Nanobody variants against a MazG-like nucleotide pyrophosphohydrolase

The target is a MazG-like nucleotide pyrophosphohydrolase family protein from Pseudomonadota.

Target sequence: MSGFEDFAGQAQQLEREIARWGLVLGIDWDDSAQVAQLAREAIECHMDRENPECTSKDPKTRARIELFGLAQLMLTVMTESANEGIHTHGGPAWKALGRALYEESANRGERA

Starting nanobody (VHH), numbered sequentially along the chain: DVQLVESGGGLVQPGGSLRLSCAASGFTSDIQRMGWFRQAPGKEREFIGAINLLANVKYYAVSEKGRFTISRDNSKNTLYLQMNSLRPEDTAVYYCAAGESLYLGTGAETWDYWGQGTLVTVSS

Folding the sequences together gives this model.
Amino acid sequence: MSGFEDFAGQAQQLEREIARWGLVLGIDWDDSAQVAQLAREAIECHMDRENPECTSKDPKTRARIELFGLAQLMLTVMTESANEGIHTHGGPAWKALGRALYEESANRGERA
Amino acid sequence: DVQLVESGGGLVQPGGSLRLSCAASGFTSDIQRMGWFRQAPGKEREFIGAINLLANVKYYAVSEKGRFTISRDNSKNTLYLQMNSLRPEDTAVYYCAAGESLYLGTGAETWDYWGQGTLVTVSS
Repeated sequence: MSGFEDFAGQAQQLEREIARWGLVLGIDWDDSAQVAQLAREAIECHMDRENPECTSKDPKTRARIELFGLAQLMLTVMTESANEGIHTHGGPAWKALGRALYEESANRGERA
Repeated sequence: DVQLVESGGGLVQPGGSLRLSCAASGFTSDIQRMGWFRQAPGKEREFIGAINLLANVKYYAVSEKGRFTISRDNSKNTLYLQMNSLRPEDTAVYYCAAGESLYLGTGAETWDYWGQGTLVTVSS
């Protein structure tokens, strides 16, 4: 199958890191506009690999890029879990970010 | 220091299979991912796929056709690339890479360490 079948453990580990980096970045997960903007940036980095803001090694942008990577890892876990028929949950930070990512993907799926 | 050594490249007929290995040494706890790239003559390095070492999550290029599979031997700190149904357009130098970032960027510039590459030639 997909190696280790501990999706819950993977999700818990990723949630802790998402929350930790959010704290470092000062993200207010209850501020839907802030989280929507973060989701927009994450999708742009995923969809446009030539975006210099997403490939920057500048230290002041690096922490946000790390959070984008964690979000992508969690999406992968959720997708793999669903494909195996396993119900896997994220925590509060992921629920806020994941909802925003879903909404932004719907807005962009018709325009590239 | 971090060193990555690819092996397993060579000449293979179309439709054949090949398994590449990447032996890693000198890894610190800062290394978060390992992955595979390839570079055909005159082209940029192309991301194939990677594994995140924190949670063992695998991910592949959007254009991946399901012919390539990444796996890892934790006890030997070795990354593998299984390539099946090979075609002449798969001819390239294949590189192993490692990164200190959790970011899943597919651009070569987001990866910190590189092997010297192993040549794969798919030809009759």

Every structure and every verdict on binding here comes from computational prediction, not measurement.

The first variant changes binder asparagine 56 to leucine in CDR2 and serine 101 to arginine in CDR3. Asn56 only grazes target Gln10, while Ser101 hydrogen bonds to target Glu66. Predicted binding is diminished by the pair, so the starting design remains the parent sequence. The variant cannot be placed reliably on the target, and neither substitution can be blamed individually.

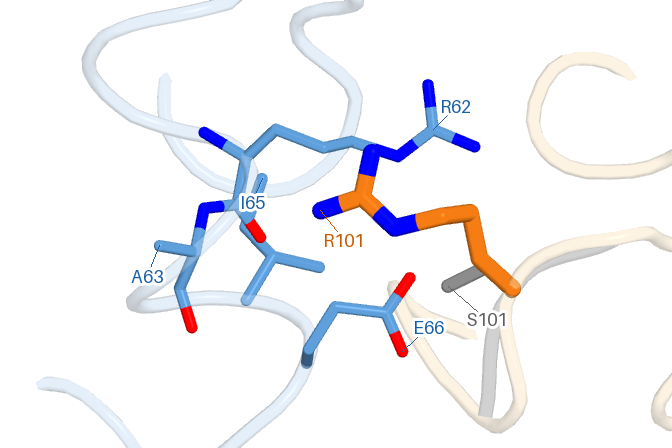
Serine 101 to arginine is overlaid on the parent's pose near target Arg62, Ile65 and Glu66, with the old side chain gray, the new one orange and target residues blue. These views use one predicted model apiece and draw its polar contacts as dashes; the description keeps to bonds found in a majority of the models.

Leucine 104 to valine shortens a CDR3 side chain that rests against target Gly69, Gln72 and Leu73. The valine form is predicted to perform better than the parent sequence and is carried forward. Val104 gives up Gly69, keeps the other contacts and adds a backbone hydrogen bond to target Gln72. A compact side chain may let the loop sit more comfortably against this helix.

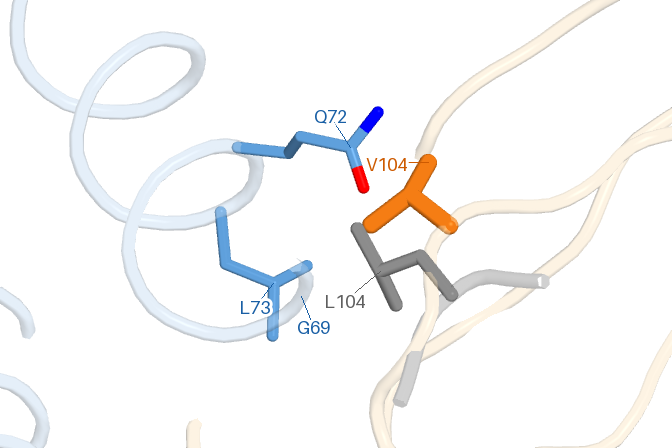
Leucine 104 to valine is shown with target Gly69, Gln72 and Leu73.

Alanine 55 to leucine in CDR2 comes together with glutamate 100 to arginine in CDR3. Ala55 has a backbone hydrogen bond to target Gln10 and touches target Leu14, and Glu100 has a backbone hydrogen bond to target Arg62. In short, the prediction is far worse, and both substitutions are dropped. No dependable binding geometry emerges. Crowding at position 55 and a positive charge near target Arg62 are both plausible causes.

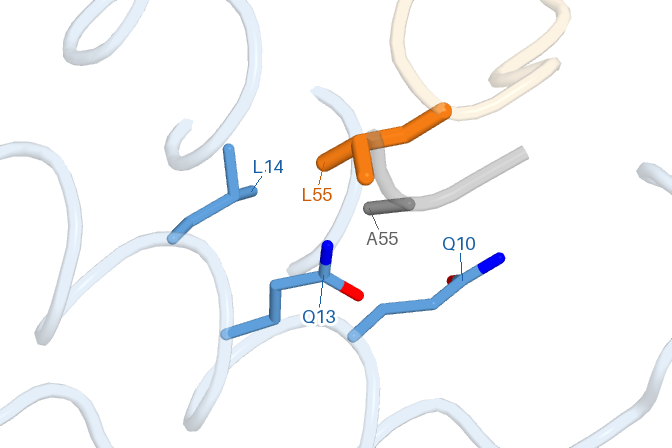
Alanine 55 to leucine is shown with target Gln10, Gln13 and Leu14.

Leucine 102 to tyrosine alters a CDR3 residue that lies against target Glu66 and Leu70, with a backbone hydrogen bond to the former. With this substitution, the complex is expected to be more stable, and the variant becomes the parent sequence. Tyr102 keeps those contacts, reaches target Glu17, Gly69 and Leu73, and hydrogen bonds to Glu17. Elsewhere, binder Ala55 gains packing against target Gln10 and binder Val104 loses its backbone hydrogen bond. The wider coverage of the target may be what helps in this particular sequence.

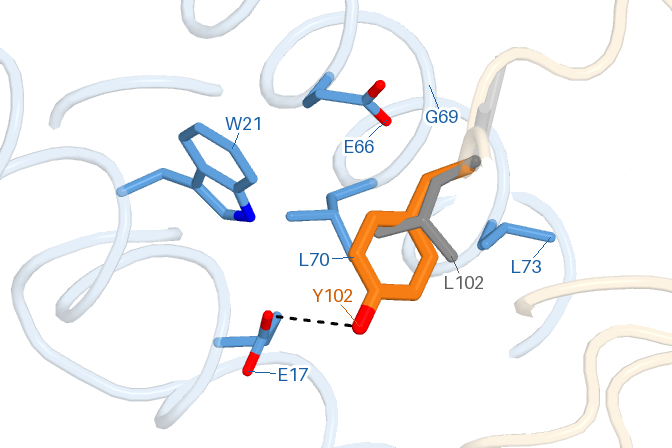
Leucine 102 to tyrosine is shown with target Glu17, Trp21, Glu66, Gly69, Leu70 and Leu73.

The next variant changes asparagine 52 to proline and tyrosine 59 to phenylalanine, at two CDR2 positions that touch target Leu73. Modelled recognition of the target is poorer, and the parent sequence stands. Both new residues still meet Leu73, and Phe59 adds target Gln72. Binder Asp112 gains a salt bridge to target Lys57, but binder Leu54 and Ala55 lose their backbone hydrogen bonds to target Gln13 and Gln10, respectively. Proline's restricted backbone could be reshaping CDR2, though its effect is not isolated.

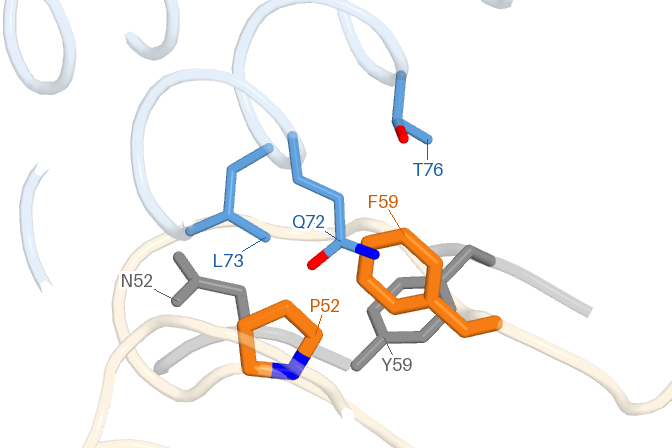
Asparagine 52 to proline and tyrosine 59 to phenylalanine are shown with target Gln72, Leu73 and Thr76.

Valine 57 to isoleucine enlarges a CDR2 side chain nestled among target Leu73, Thr76 and Val77. Predicted binding goes down, so valine stays. Ile57 keeps these neighbours and also reaches target Leu14, while binder Ala55 loses its own contact with that leucine. The site may already be full, so that an extra carbon only displaces another part of the loop.

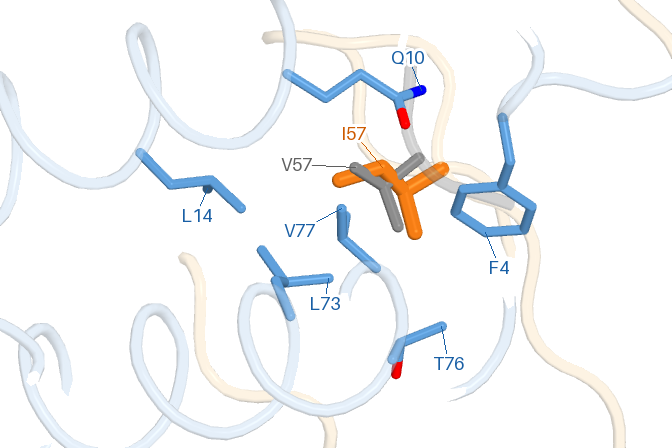
Valine 57 to isoleucine is shown with target Leu14, Leu73, Thr76 and Val77.

Here asparagine 52 to serine in CDR2 is examined with glycine 105 to aspartate in CDR3. Asn52 touches target Leu73, and Gly105 has no consistent partner. Predicted binding is greatly enhanced, and both substitutions are kept. Ser52 still touches Leu73, while Asp105 forms a salt bridge with Arg49 in a target loop. Among other shifts, binder Tyr103 gains target Phe68 and binder Val104 recovers its backbone hydrogen bond, although binder Leu54 loses its bond to target Gln13. The new charge pair is an attractive explanation, but the serine may contribute too.

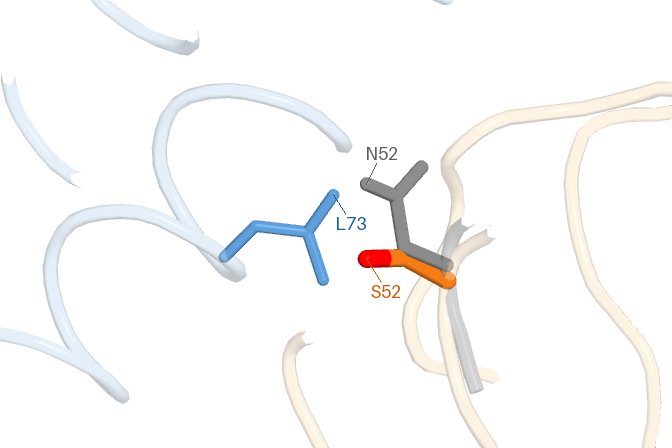
Asparagine 52 to serine is shown with target Leu73.

Serine 101 to lysine puts a long, positive side chain at a CDR3 position that now only brushes target Glu66. Against the target, the lysine form is predicted to perform far worse than the parent sequence, and it is set aside. Its placement is too uncertain for contacts to explain the result. Lysine may be too large here, or poorly suited to the nearby positive charges of target Lys57 and Arg62.

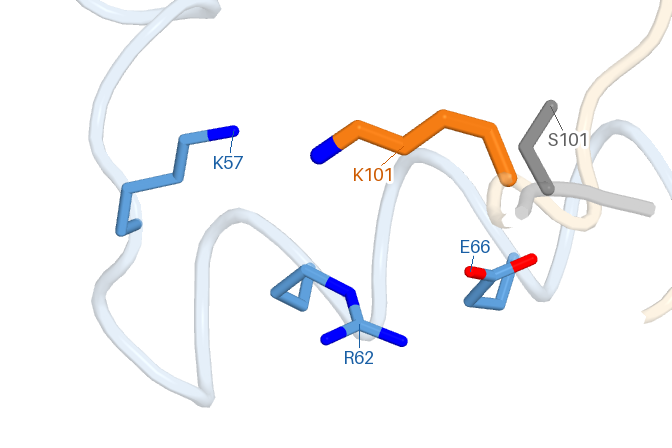
Serine 101 to lysine is overlaid on the parent's pose near target Lys57, Arg62 and Glu66.

Valine 104 to isoleucine adds a carbon where the binder meets target Gln72 and Leu73 and makes a backbone hydrogen bond to Gln72. In a word, the prediction is worse, and valine is retained. Ile104 makes the same contacts, but neighbouring binder Tyr103 loses target Ile65. The added bulk may nudge the adjacent ring out of position.

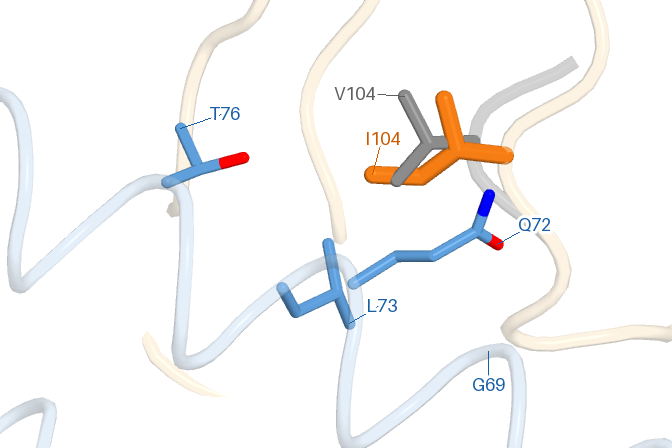
Valine 104 to isoleucine is shown with target Gly69, Gln72, Leu73 and Thr76.

Tyrosine 102 to valine is paired with aspartate 105 to tryptophan in CDR3. Tyr102 spans target Glu17, Glu66, Gly69, Leu70 and Leu73, and Asp105 pairs with target Arg49. Assuming the binder acquires both, the complex is expected to be far less stable, so neither is kept. Val102 loses Glu17 and the backbone hydrogen bond to Glu66, while Trp105 lies against Arg49 with no salt bridge. Binder Tyr103 also shifts away from target Arg49 and Ile65. The polar interactions lost at either substituted position could account for the drop.

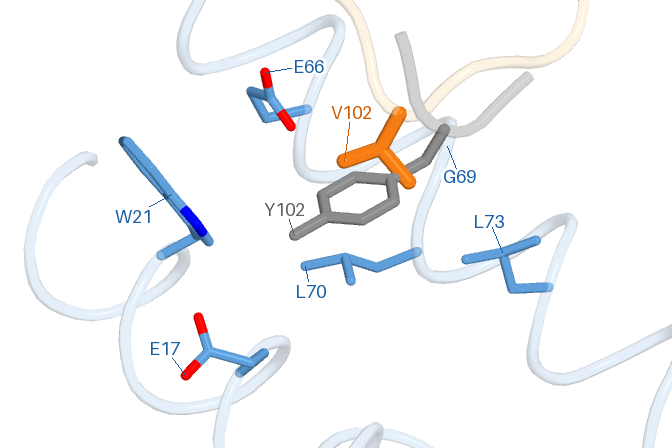
Tyrosine 102 to valine is shown with target Glu17, Glu66, Gly69, Leu70 and Leu73.

Tyrosine 102 to leucine restores the binder's starting residue, removing the ring that hydrogen bonds to target Glu17 and lies along the helix from Glu66 to Leu73. In this variant, predicted recognition of the target is better, and it becomes the parent sequence. Leu102 loses Glu17 but holds target Glu66, Gly69, Leu70 and Leu73, along with the backbone hydrogen bond. Binder Ala55 regains target Leu14, and binder Asn56 gains a backbone hydrogen bond to target Gln10. Since tyrosine is favored before Ser52 and Asp105 arrive, the preference appears to depend on context: leucine now covers the same stretch of helix and may let CDR2 settle better.

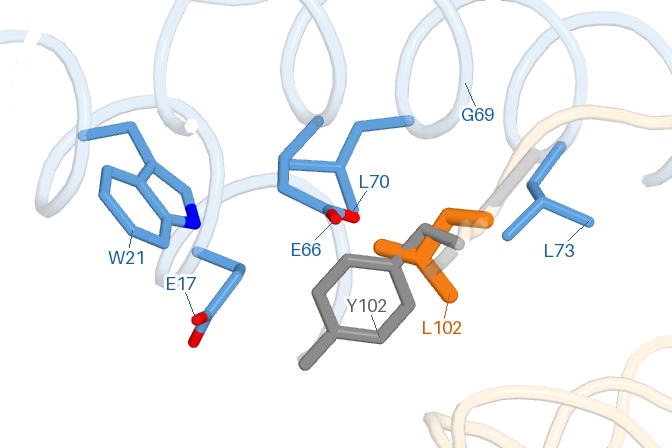
Tyrosine 102 to leucine is shown with target Glu17, Glu66, Gly69, Leu70 and Leu73.

Tyrosine 103 to leucine replaces a CDR3 ring that contacts target His46, Arg49, Ile65 and Phe68. Computed binding falls sharply, and tyrosine stays. Of those partners, Leu103 retains only Phe68. A branched aliphatic side chain probably lacks the reach and flat surface needed to span this patch.

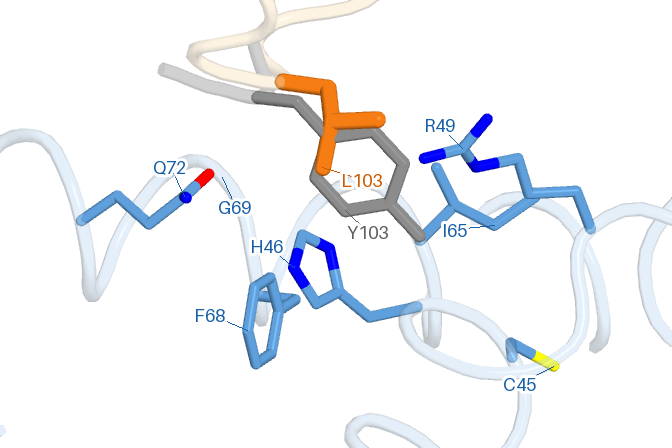
Tyrosine 103 to leucine is shown with target His46, Arg49, Ile65 and Phe68.

Next, glutamate 100 to aspartate is examined. Binder Glu100 makes a salt bridge to target Lys57 and a backbone hydrogen bond to target Arg62. Predicted binding is essentially unaffected, and the parent sequence is left as it is. The shorter Asp100 keeps the backbone bond but loses the salt bridge, suggesting that this charge pair with a target loop adds little.

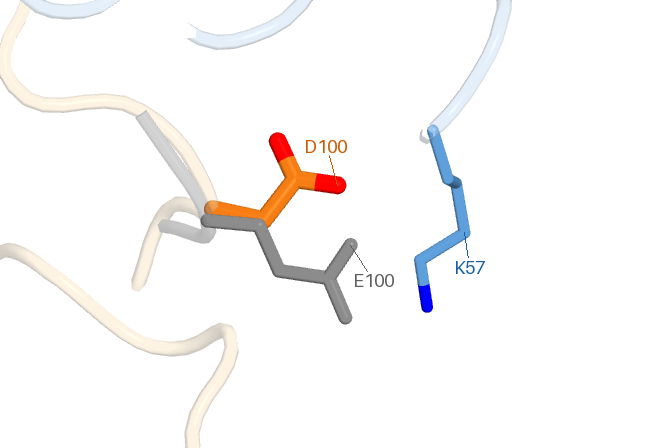
Glutamate 100 to aspartate is shown with target Lys57.

Aspartate 105 to arginine reverses the charge of the binder residue paired with target Arg49. The arginine form is predicted to perform far worse than the parent sequence and is dropped. Arg105 touches target His46 and Arg49 and hydrogen bonds to the His46 backbone, but the salt bridge is gone. Binder Leu102 and Val104 both lose target Leu73, and binder Tyr103 loses Arg49. This supports the inference that a negative charge here helps seat CDR3.

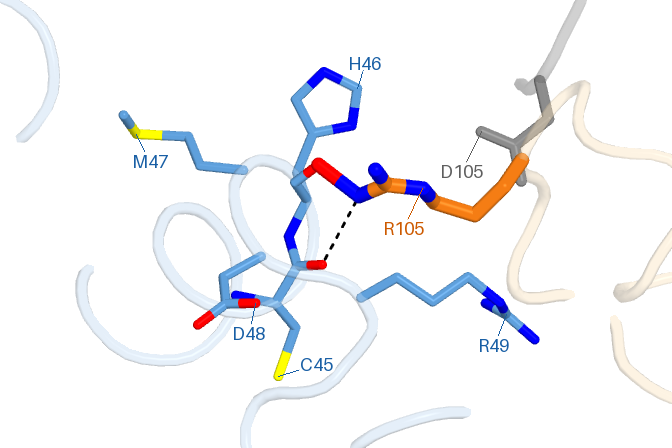
Aspartate 105 to arginine is shown with the target stretch from Cys45 to Arg49.

Tyrosine 103 to histidine gives the binder a smaller, more polar ring at the position touching target His46, Arg49, Ile65 and Phe68. Summed up in a word, predicted binding is worse, and the substitution is not kept. His103 contacts target His46, Arg49, Phe68 and Gly69, with hydrogen bonds to His46 and the Ile65 backbone. These bonds apparently do not make up for the larger ring and its packing against Ile65.

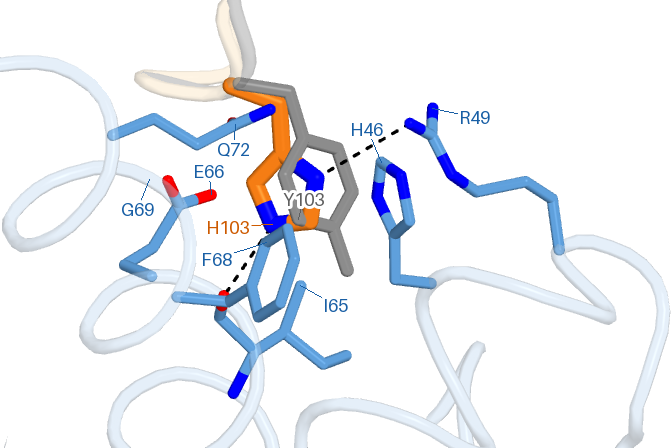
Tyrosine 103 to histidine is shown with target His46, Arg49, Ile65, Phe68 and Gly69.

Tyrosine 103 to serine removes the binder's ring from the same patch of target His46, Arg49, Ile65 and Phe68. If the binder takes on serine, the complex is expected to be much less stable, so tyrosine again stays. Ser103 makes only a hydrogen bond to target Arg49. The lost packing is the likely cause, which fits the milder penalty for histidine.

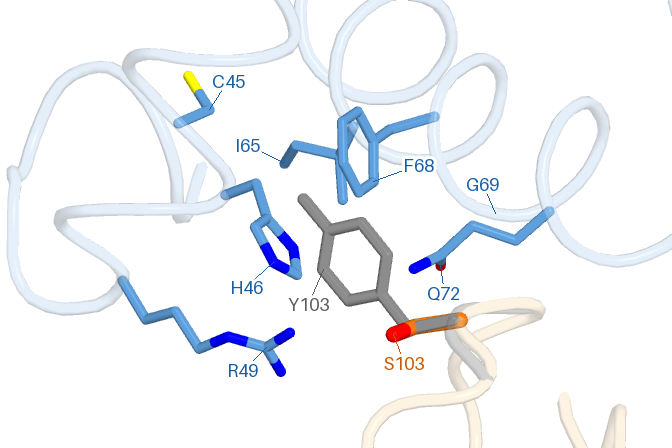
Tyrosine 103 to serine is shown with target His46, Arg49, Ile65 and Phe68.

Valine 104 to isoleucine returns, now with leucine at binder position 102. Val104 still sits against target Gln72 and Leu73. Modelled recognition is poorer in this variant, and valine remains. Ile104 keeps the backbone hydrogen bond to Gln72 but loses its packing there. Binder Leu102 loses target Leu73, and binder Tyr103 trades target Arg49 and Ile65 for Gly69 and Gln72. Once more, the larger residue seems to disturb its neighbours.

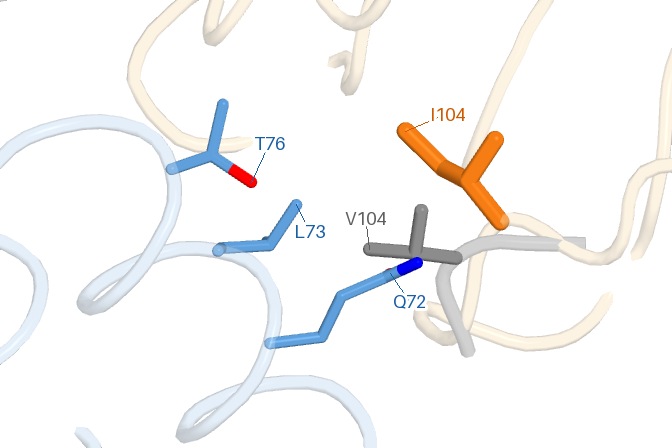
Valine 104 to isoleucine is shown with target Gln72, Leu73 and Thr76.

Valine 57 to alanine trims the CDR2 side chain that meets target Leu73, Thr76 and Val77. Predicted binding goes down steeply, and the parent sequence is unchanged. There is no trustworthy model of this complex, but alanine probably leaves a largely hydrophobic patch uncovered. Together with the isoleucine result, this suggests a narrow size preference.

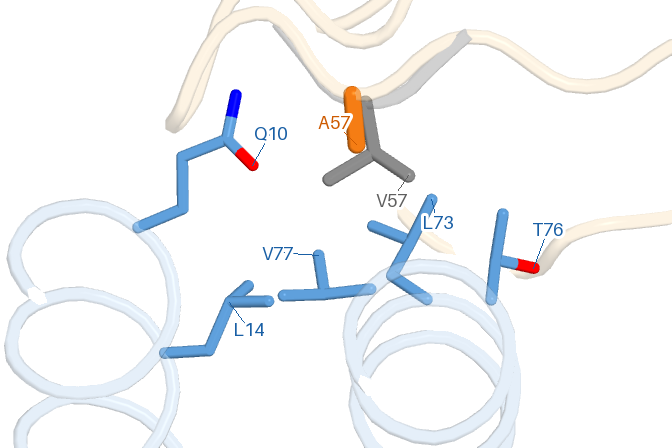
Valine 57 to alanine is shown with target Leu14, Leu73, Thr76 and Val77.

Here serine 101 to arginine is examined alone. Binder Ser101 makes only glancing contact with target Ile65 and Glu66. Predicted binding is diminished, and serine is retained. Arg101 rests against Ile65 but brings its positive charge close to target Arg49. Repulsion is a likely cause, in keeping with the poor predictions for the other variants with lysine or arginine here.

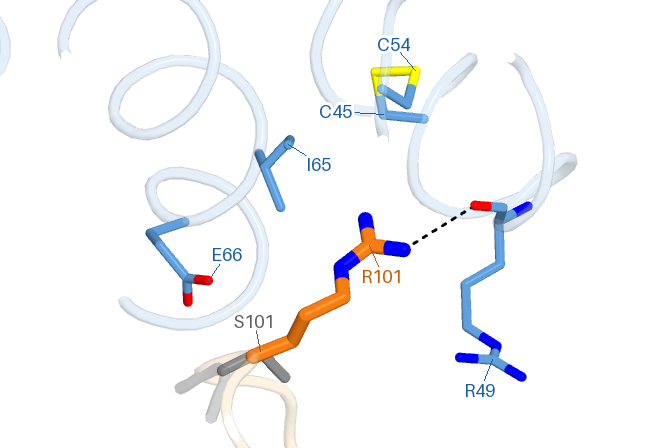
Serine 101 to arginine is shown with target Arg49, Ile65 and Glu66.

The best design overall combines asparagine 52 to serine, leucine 104 to valine and glycine 105 to aspartate, with position 102 back at leucine. It is predicted to bind far better than the start, and its interface is modelled with confidence.

Final sequence: DVQLVESGGGLVQPGGSLRLSCAASGFTSDIQRMGWFRQAPGKEREFIGAISLLANVKYYAVSEKGRFTISRDNSKNTLYLQMNSLRPEDTAVYYCAAGESLYVDTGAETWDYWGQGTLVTVSS

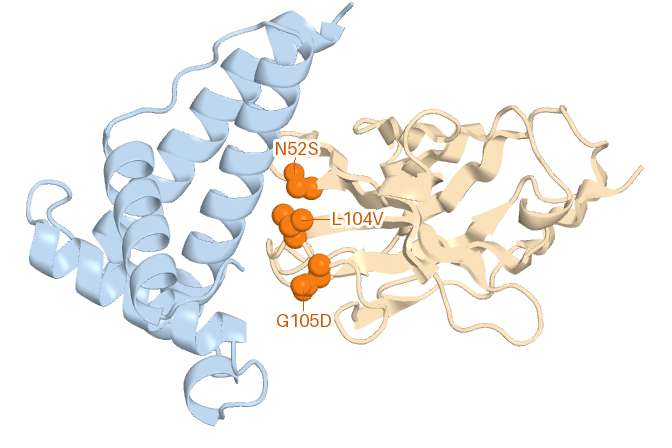
The whole final complex is shown with the target pale blue, the binder pale orange and the side chains that differ from the start as orange spheres.

The predictions favor a binder whose CDR3 lies closely along the target helix from Arg62 to Leu73. They favor a large aromatic ring at binder position 103, a compact valine at 104 and a negative charge at 105 facing target Arg49. Position 102 suits leucine or tyrosine, with leucine preferred once Ser52 and Asp105 are present, and position 100 accepts either acidic residue. In CDR2, Val57 fits the patch of target Leu73, Thr76 and Val77, Ser52 also touches Leu73, and binder residues 54 to 56 meet the target helix bearing Gln10 and Leu14. Framework Lys65 adds a modelled salt bridge to target Glu80, which no variant tests.

The predictions argue against positive charge at binder positions 101 and 105, a smaller side chain at 103, a larger one at 104, and a change of size in either direction at 57. Proline at 52, leucine at 55 and arginine at 100 are also suspect, though each appears only alongside another substitution.